Student: The target is an MmcQ/YjbR family DNA-binding protein from Bacteroidota.

Target sequence: MDIEKFRLFCLSLPDTDEGMPFQGFFLNSRSILVFYVHSKMFCLLDIDNFESCTIKCHTDKIEELKDKYLAVANPFNLSKKHWISVGFDKDLSDEKILKLVEDSYELVKKNPKKN

Starting minibinder: GPRSKVSVKDVREVVLEYLRENRKEVVSEEEAERITDELLRKFGYEDREAAEDVVYLYLAYNGYLKR

Predicted structure:
Amino acid sequence: MDIEKFRLFCLSLPDTDEGMPFQGFFLNSRSILVFYVHSKMFCLLDIDNFESCTIKCHTDKIEELKDKYLAVANPFNLSKKHWISVGFDKDLSDEKILKLVEDSYELVKKNPKKN
Amino acid sequence: GPRSKVSVKDVREVVLEYLRENRKEVVSEEEAERITDELLRKFGYEDREAAEDVVYLYLAYNGYLKR
């Protein structure tokens, strides 16, 4: 997976922005890029160690995806109840990974809660 | 609005207060849920899931979360 391709794909989705909200708040220096739709996170990545992304997933699909793909695992950094880690350059193609990112975007966008 | 995104500064305040008051260096996931509840109570965030996500991120990347 190419990091610029990945970033541009996330930003190509309507009403999105990006940020590094944790810059200056970590005990260790880490560069976490967050993608938002309507001020809600739908995708996170470590730009210093670009090996995976963290995305939201329907709770009822999480175990199926984890069983099907070595690339799909519980996230280190978020609740496993709603989030998955998706590893690059494993058993999922870049196109399938970007489809999962788009699914996360759609899931988060449909949330009717206030910002 | 100034609260459109969950503020990492607000999360840091609640986390550090919890660690100090409970004399802890690491917290469980159950404690992360309690910290989230306090964040909502103190700052009036309406989206519990969004608040919880920022709490987990802050805890995990600062080494405060037991895994």

Tutor: All structures and effects on binding here are computer predictions, not measurements.

Student: What does the first trial, E49D, do to the binder?

Tutor: Predicted binding is essentially unchanged, so the starting design stays. Glu49, in the binder's third helix, forms a salt bridge with target Lys56, which the shorter aspartate hardly reaches. That bridge appears dispensable.

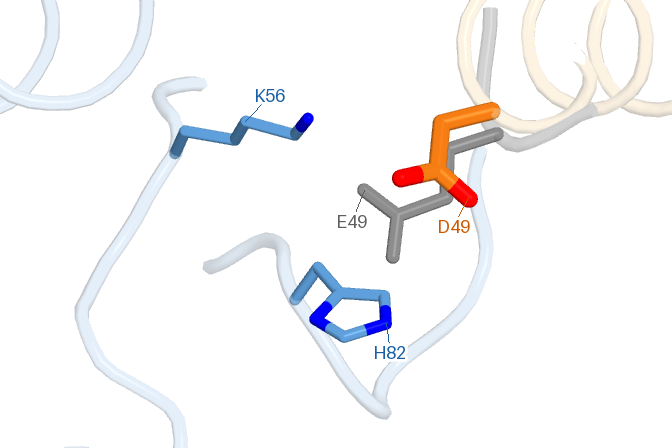
E49D beside target Lys56 and His82, with the old side chain gray, the new one orange and target residues blue. The close-ups each come from a single predicted structure, whose polar contacts are dashed; the text counts only contacts that most of the models share.

Student: What about D47Q with Y56F?

Tutor: The pair is predicted to be tolerated, without gain, and is not kept. Glutamine at binder loop position 47 still touches target Lys40 but lacks the charge for the salt bridge. In the third helix, Phe56 rests against target Leu78 and Ser79 as tyrosine does, suggesting the hydroxyl adds little.

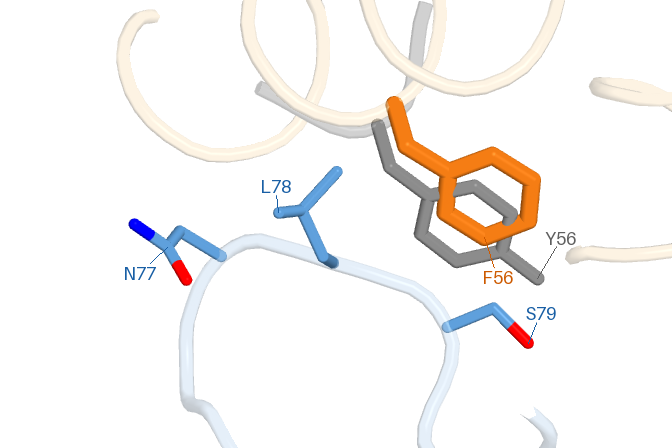
Y56F with target Asn77, Leu78 and Ser79.

Student: How does V8M fare?

Tutor: It outperforms the start in silico and becomes the best design so far. In the binder's first helix, Val8 contacts target Pro21, Phe22 and Phe25, while methionine meets Phe22, Phe25 and Phe26. Its flexible, nonpolar side chain plausibly fits this aromatic cluster well, though contacts also shift elsewhere: binder Arg67, for instance, gains a hydrogen bond to the backbone of target Pro75.

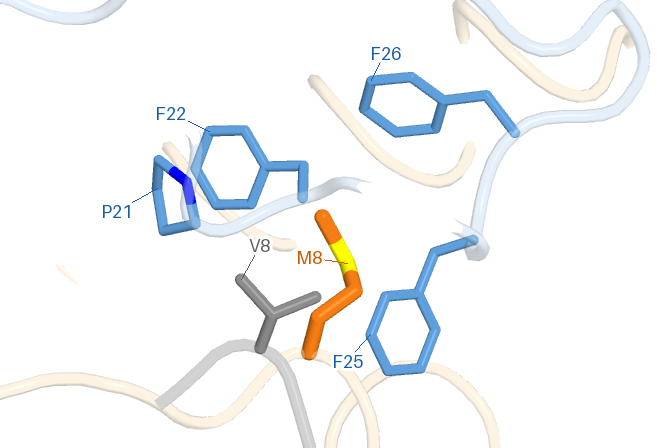
V8M with target Pro21, Phe22, Phe25 and Phe26.

Student: And adding M8P, K9E, D10E and K66R?

Tutor: That scores level with the best design so far, so Met8 stays. Binder Pro8 lies against target Pro21, Phe22 and Phe25, and Glu9 keeps the contact with target Phe25 despite its reversed charge. Binder positions 10 and 66 have no lasting target contact before or after.

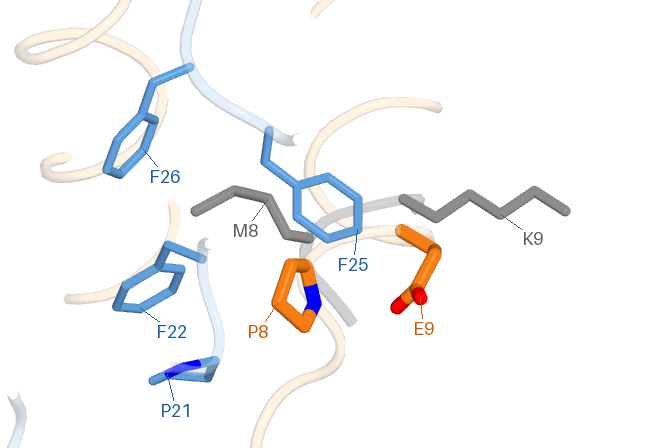
M8P and K9E with target Pro21, Phe22, Phe25 and Phe26.

Student: What happens with R12K and Y61W?

Tutor: The modelled interface deteriorates, and both are dropped. Binder Lys12 preserves arginine's contact with target Phe25. Tyr61, in the third helix, touches target Phe26, Arg30, Ile32, Phe76 and Asn77, and hydrogen-bonds to that asparagine. Tryptophan loses the bond and both phenylalanines. Its bulkier ring is the likelier cause, although neither mutation is tested alone.

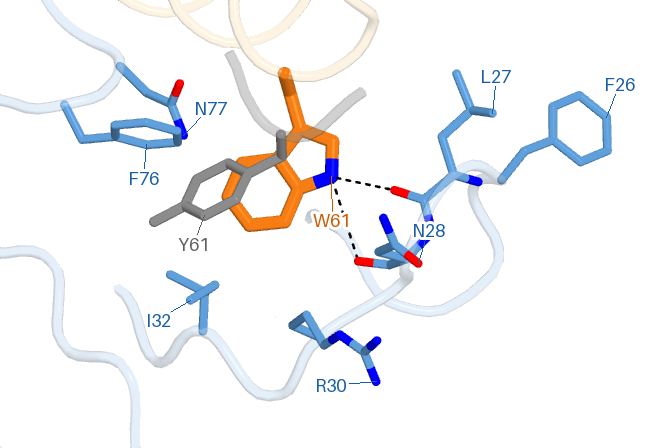
Y61W with target Phe26, Arg30, Ile32, Phe76 and Asn77.

Student: Next come M8R, T36V, A60V and Y61M.

Tutor: They score far below the best design so far. No reliable bound arrangement emerges, so only the old contacts offer clues. Binder Arg8 would bring charge to the target's aromatic cluster, Val60 might crowd target Phe76 and Asn77, and Met61 gives up tyrosine's ring and hydroxyl. Binder Thr36, in the second helix, has no steady contact to lose.

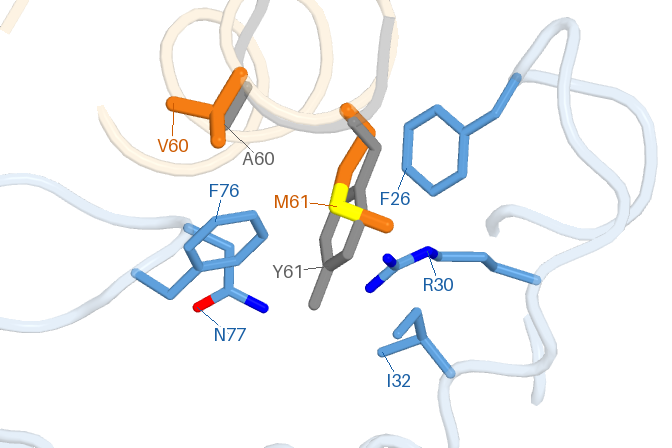
Y61M and A60V with target Phe26, Arg30, Ile32, Phe76 and Asn77.

Student: What about K5R, Y56Q, Y61M and R67Q?

Tutor: Predicted binding is reduced. Binder Arg5 gains a salt bridge with target Asp17, but Gln56 loses target Leu78, and Met61 retains only target Phe26 and Asn77, without the hydrogen bond. At the binder's tail, Gln67 loses arginine's hydrogen bonds to the backbone of target Pro75, Phe76 and Leu78. Together, these losses probably outweigh the new bridge.

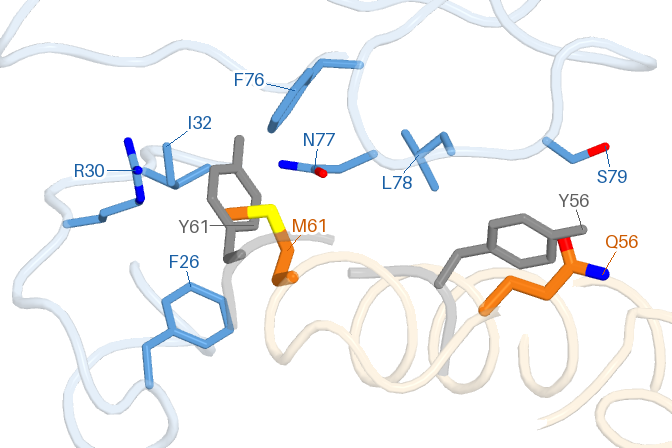
Y61M and Y56Q with target Phe26, Phe76, Asn77, Leu78 and Ser79.

Student: What does D53K do alone?

Tutor: It is predicted to be severely damaging. Asp53, in the binder's third helix, nestles against target Met41, Leu78 and Trp83 and hydrogen-bonds to the tryptophan. With lysine, the binder cannot be placed confidently. Lysine is longer, positive and unable to accept that bond, so the site seems to favor a short acceptor.

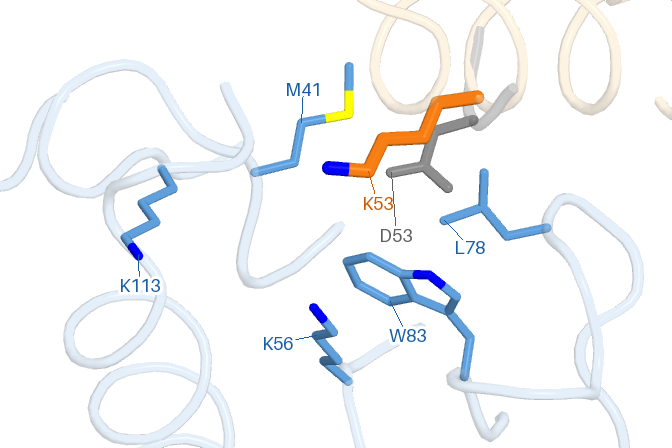
D53K with target Met41, Lys56, Leu78 and Trp83.

Student: And K5M, D47V, D53E and N62L?

Tutor: This trial underperforms by a wide margin in silico, leaving no trustworthy complex to inspect. Binder Glu53 keeps the charge but may be too long for its site. Leu62 cannot reproduce asparagine's side-chain hydrogen bonds to the backbone of target Phe25 and Leu27, and Val47 cannot form a salt bridge with target Lys40. Their effects, and that of Met5, cannot be separated.

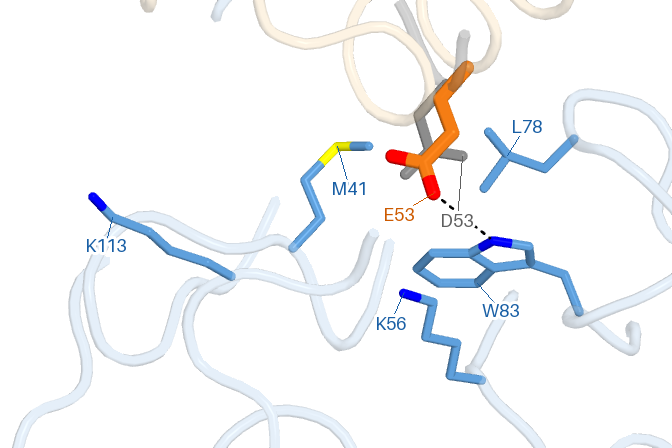
D53E with target Met41, Lys56, Leu78 and Trp83.

Student: How do E46N, E49H, L57H and A60M turn out?

Tutor: The modelled interface deteriorates sharply. Binder Leu57, in the third helix, sits among target Phe22, Met41, Leu44, Asn77 and Leu78. Histidine hydrogen-bonds to the Asn77 backbone but loses the methionine and both leucines, suggesting a polar ring suits this greasy pocket poorly. Binder Met60 trades target Phe76 for Leu78, while Asn46 and His49 only graze the target. Any of these mutations could contribute.

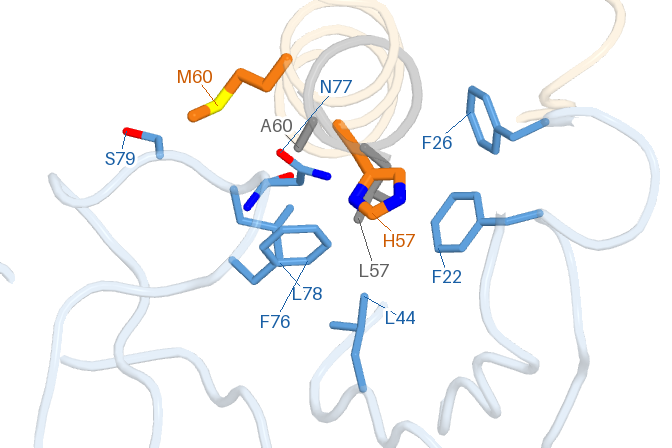
L57H and A60M with target Phe22, Leu44, Phe76, Asn77 and Leu78.

Student: What about K9Y with E29D?

Tutor: Predicted binding is improved, and both join Met8 in the best design so far. Binder Tyr9 lies against target Phe25, as lysine does, and position 29, in the second helix, only brushes target Lys80 either way. Aromatic rings can pair favorably, but these nearly unchanged contacts do not explain the gain.

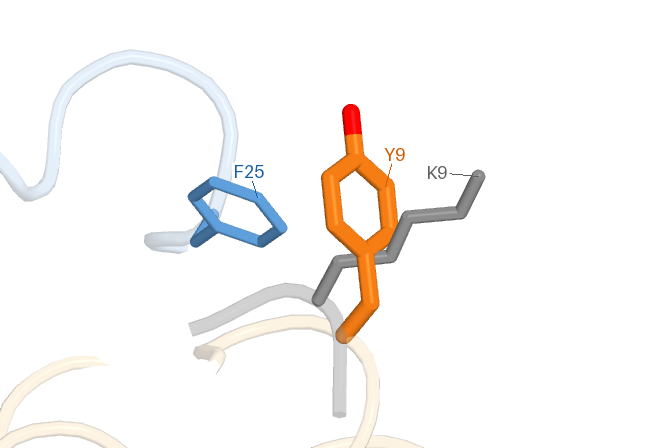
K9Y with target Phe25.

Student: Then M8I, D29E, E52R and Y64R?

Tutor: That combination scores far below the best design so far. Binder Glu52, in the third helix, has a salt bridge with target Lys81, which arginine breaks and may replace with repulsion. Binder Ile8 still meets target Phe22 and Phe25, Glu29 remains marginal, and position 64 makes no stable contact. The charge reversal is a plausible cause, though not an isolated one.

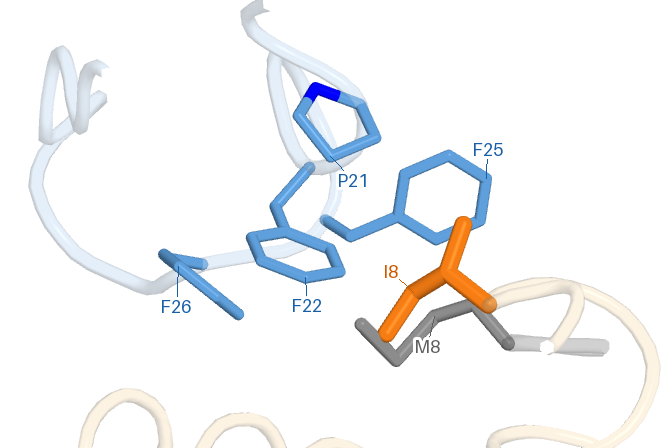
M8I with target Pro21, Phe22, Phe25 and Phe26.

Student: What follows from R3D, M8K, Y9L and Y56H?

Tutor: Predicted binding is greatly reduced. In the binder's opening loop, Asp3 loses arginine's salt bridge with target Asp17. Binder Lys8 hydrogen-bonds to the backbone of target Pro21 but puts a charge beside Phe22 and Phe25, and binder positions 9 and 12 both lose that Phe25. His56 keeps tyrosine's partners. Poorer coverage of the aromatic cluster may be part of the cost.

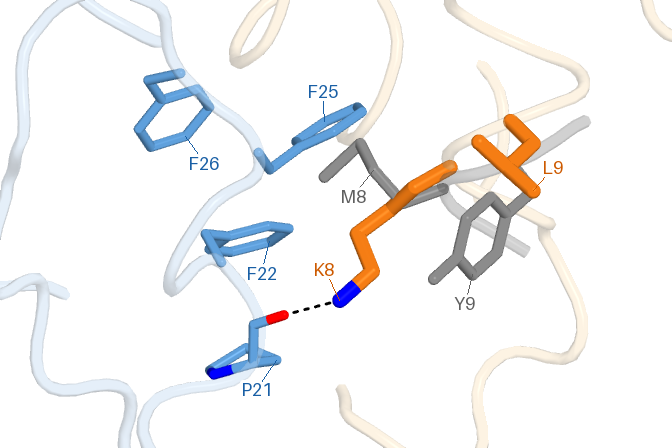
M8K and Y9L with target Pro21, Phe22, Phe25 and Phe26.

Student: How about V15A, E38M, V54L and Y56F?

Tutor: The set is predicted to be advantageous, and all four are carried forward. In the binder's third helix, Leu54 reaches target Phe22, whereas the shorter valine has no steady partner in the preceding design. Binder Phe56 keeps target Leu78 and Ser79, while Ala15 and Met38 make no lasting target contact. The added hydrophobic contact may help, but no variant isolates it. The gain comes despite binder Asp47 losing its bridge to target Lys40.

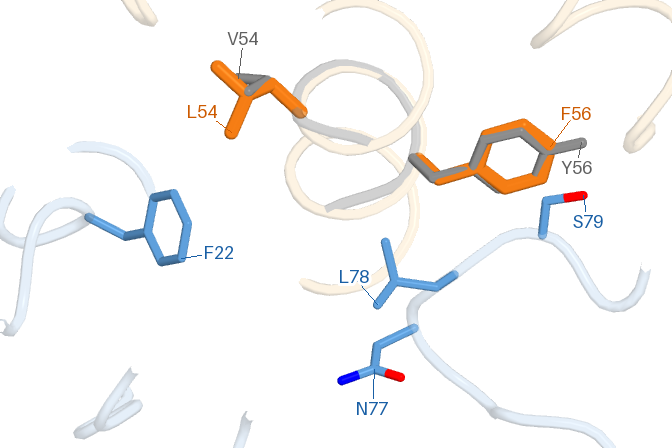
Y56F and V54L with target Phe22, Asn77, Leu78 and Ser79.

Student: What do K5P, M8L, D29E and F56Y do?

Tutor: They underperform in silico and are discarded. Binder Leu8 and Tyr56 keep their predecessors' partners, Pro5 has none, and Glu29 makes fuller contact with target Lys80. A backbone hydrogen bond between binder Leu57 and target Asn77 disappears, which may signal a shift in fit, but the mutated residues' own contacts explain little.

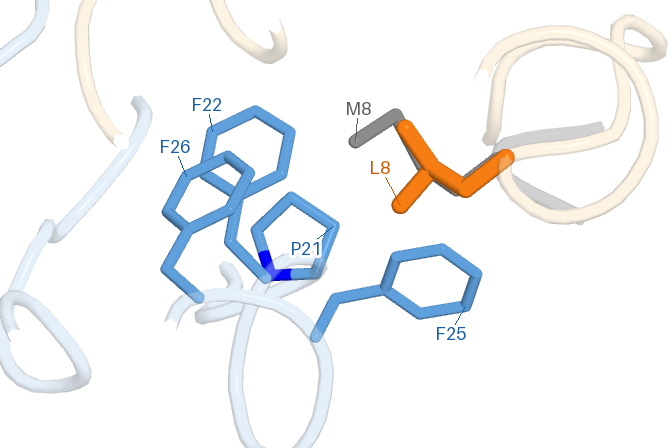
M8L with target Pro21, Phe22, Phe25 and Phe26.

Student: And Y9S by itself?

Tutor: It scores about the same as the best design so far, so Tyr9 stays. Serine scarcely reaches target Phe25, while binder Asp47 regains its bridge to target Lys40. The ring therefore seems unnecessary here, which cautions against crediting it alone for the earlier gain.

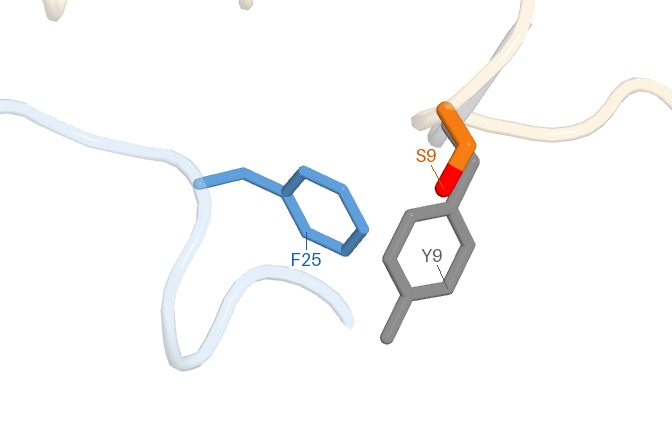
Y9S with target Phe25.

Student: What about K5R with N62D?

Tutor: Predicted binding is about unchanged, and neither is kept. Binder position 5 still lacks a steady partner. At the end of the third helix, Asp62 keeps the hydrogen bond to the backbone of target Leu27 but loses the one to Phe25, perhaps because aspartate lacks asparagine's donor group. New contacts from binder Met8 and Tyr58 to the aromatic cluster may compensate.

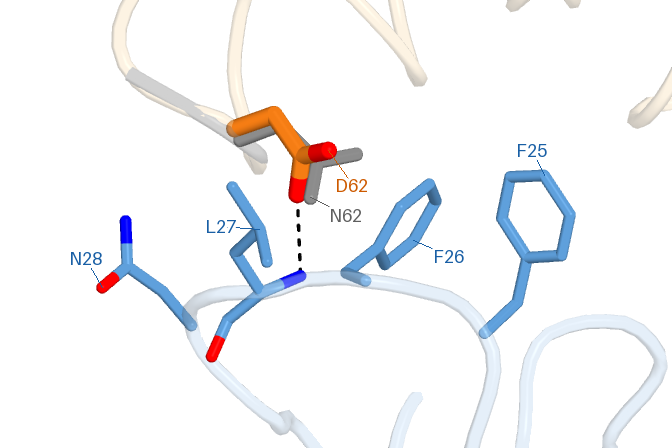
N62D with target Phe25, Phe26, Leu27 and Asn28.

Student: Which design is best overall?

Tutor: The one carrying V8M, K9Y, V15A, E29D, E38M, V54L and Y56F. It scores far above the start, with a confidently modelled interface.

Its sequence is: GPRSKVSMYDVREVALEYLRENRKEVVSDEEAERITDMLLRKFGYEDREAAEDLVFLYLAYNGYLKR

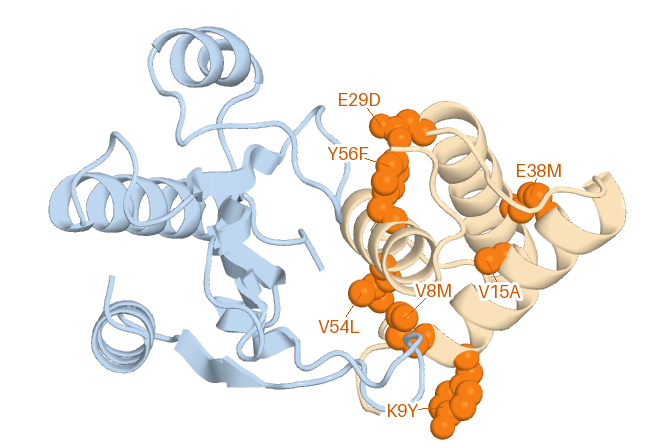
The final complex, with the target pale blue, the binder pale orange and side chains that differ from the start as orange spheres.

Student: So what does this target want from a binder?

Tutor: The predictions favor a third helix that combines hydrophobic contact with well-placed hydrogen bonds. On the binder, that means short Asp53 bonding to target Trp83, nonpolar Leu57 among target Phe22, Met41, Leu44 and Leu78, and Tyr61 touching target Phe26 and Phe76 while bonding to Asn77. Binder Leu54, phenylalanine or tyrosine at 56 and small Ala60 complete that face, while Asn62 and Arg67 hold the target's backbone. From the first helix, methionine at 8 is favored over valine against target Phe22 and Phe25.

Binder positions 9, 47 and 49 tolerate some change. The clearest thing to avoid is lysine at 53. The predictions also lean against positive charge at 8 or 52, a polar residue at 57, extra bulk at 60 and replacing Tyr61, though those warnings rest on trials with several mutations at once.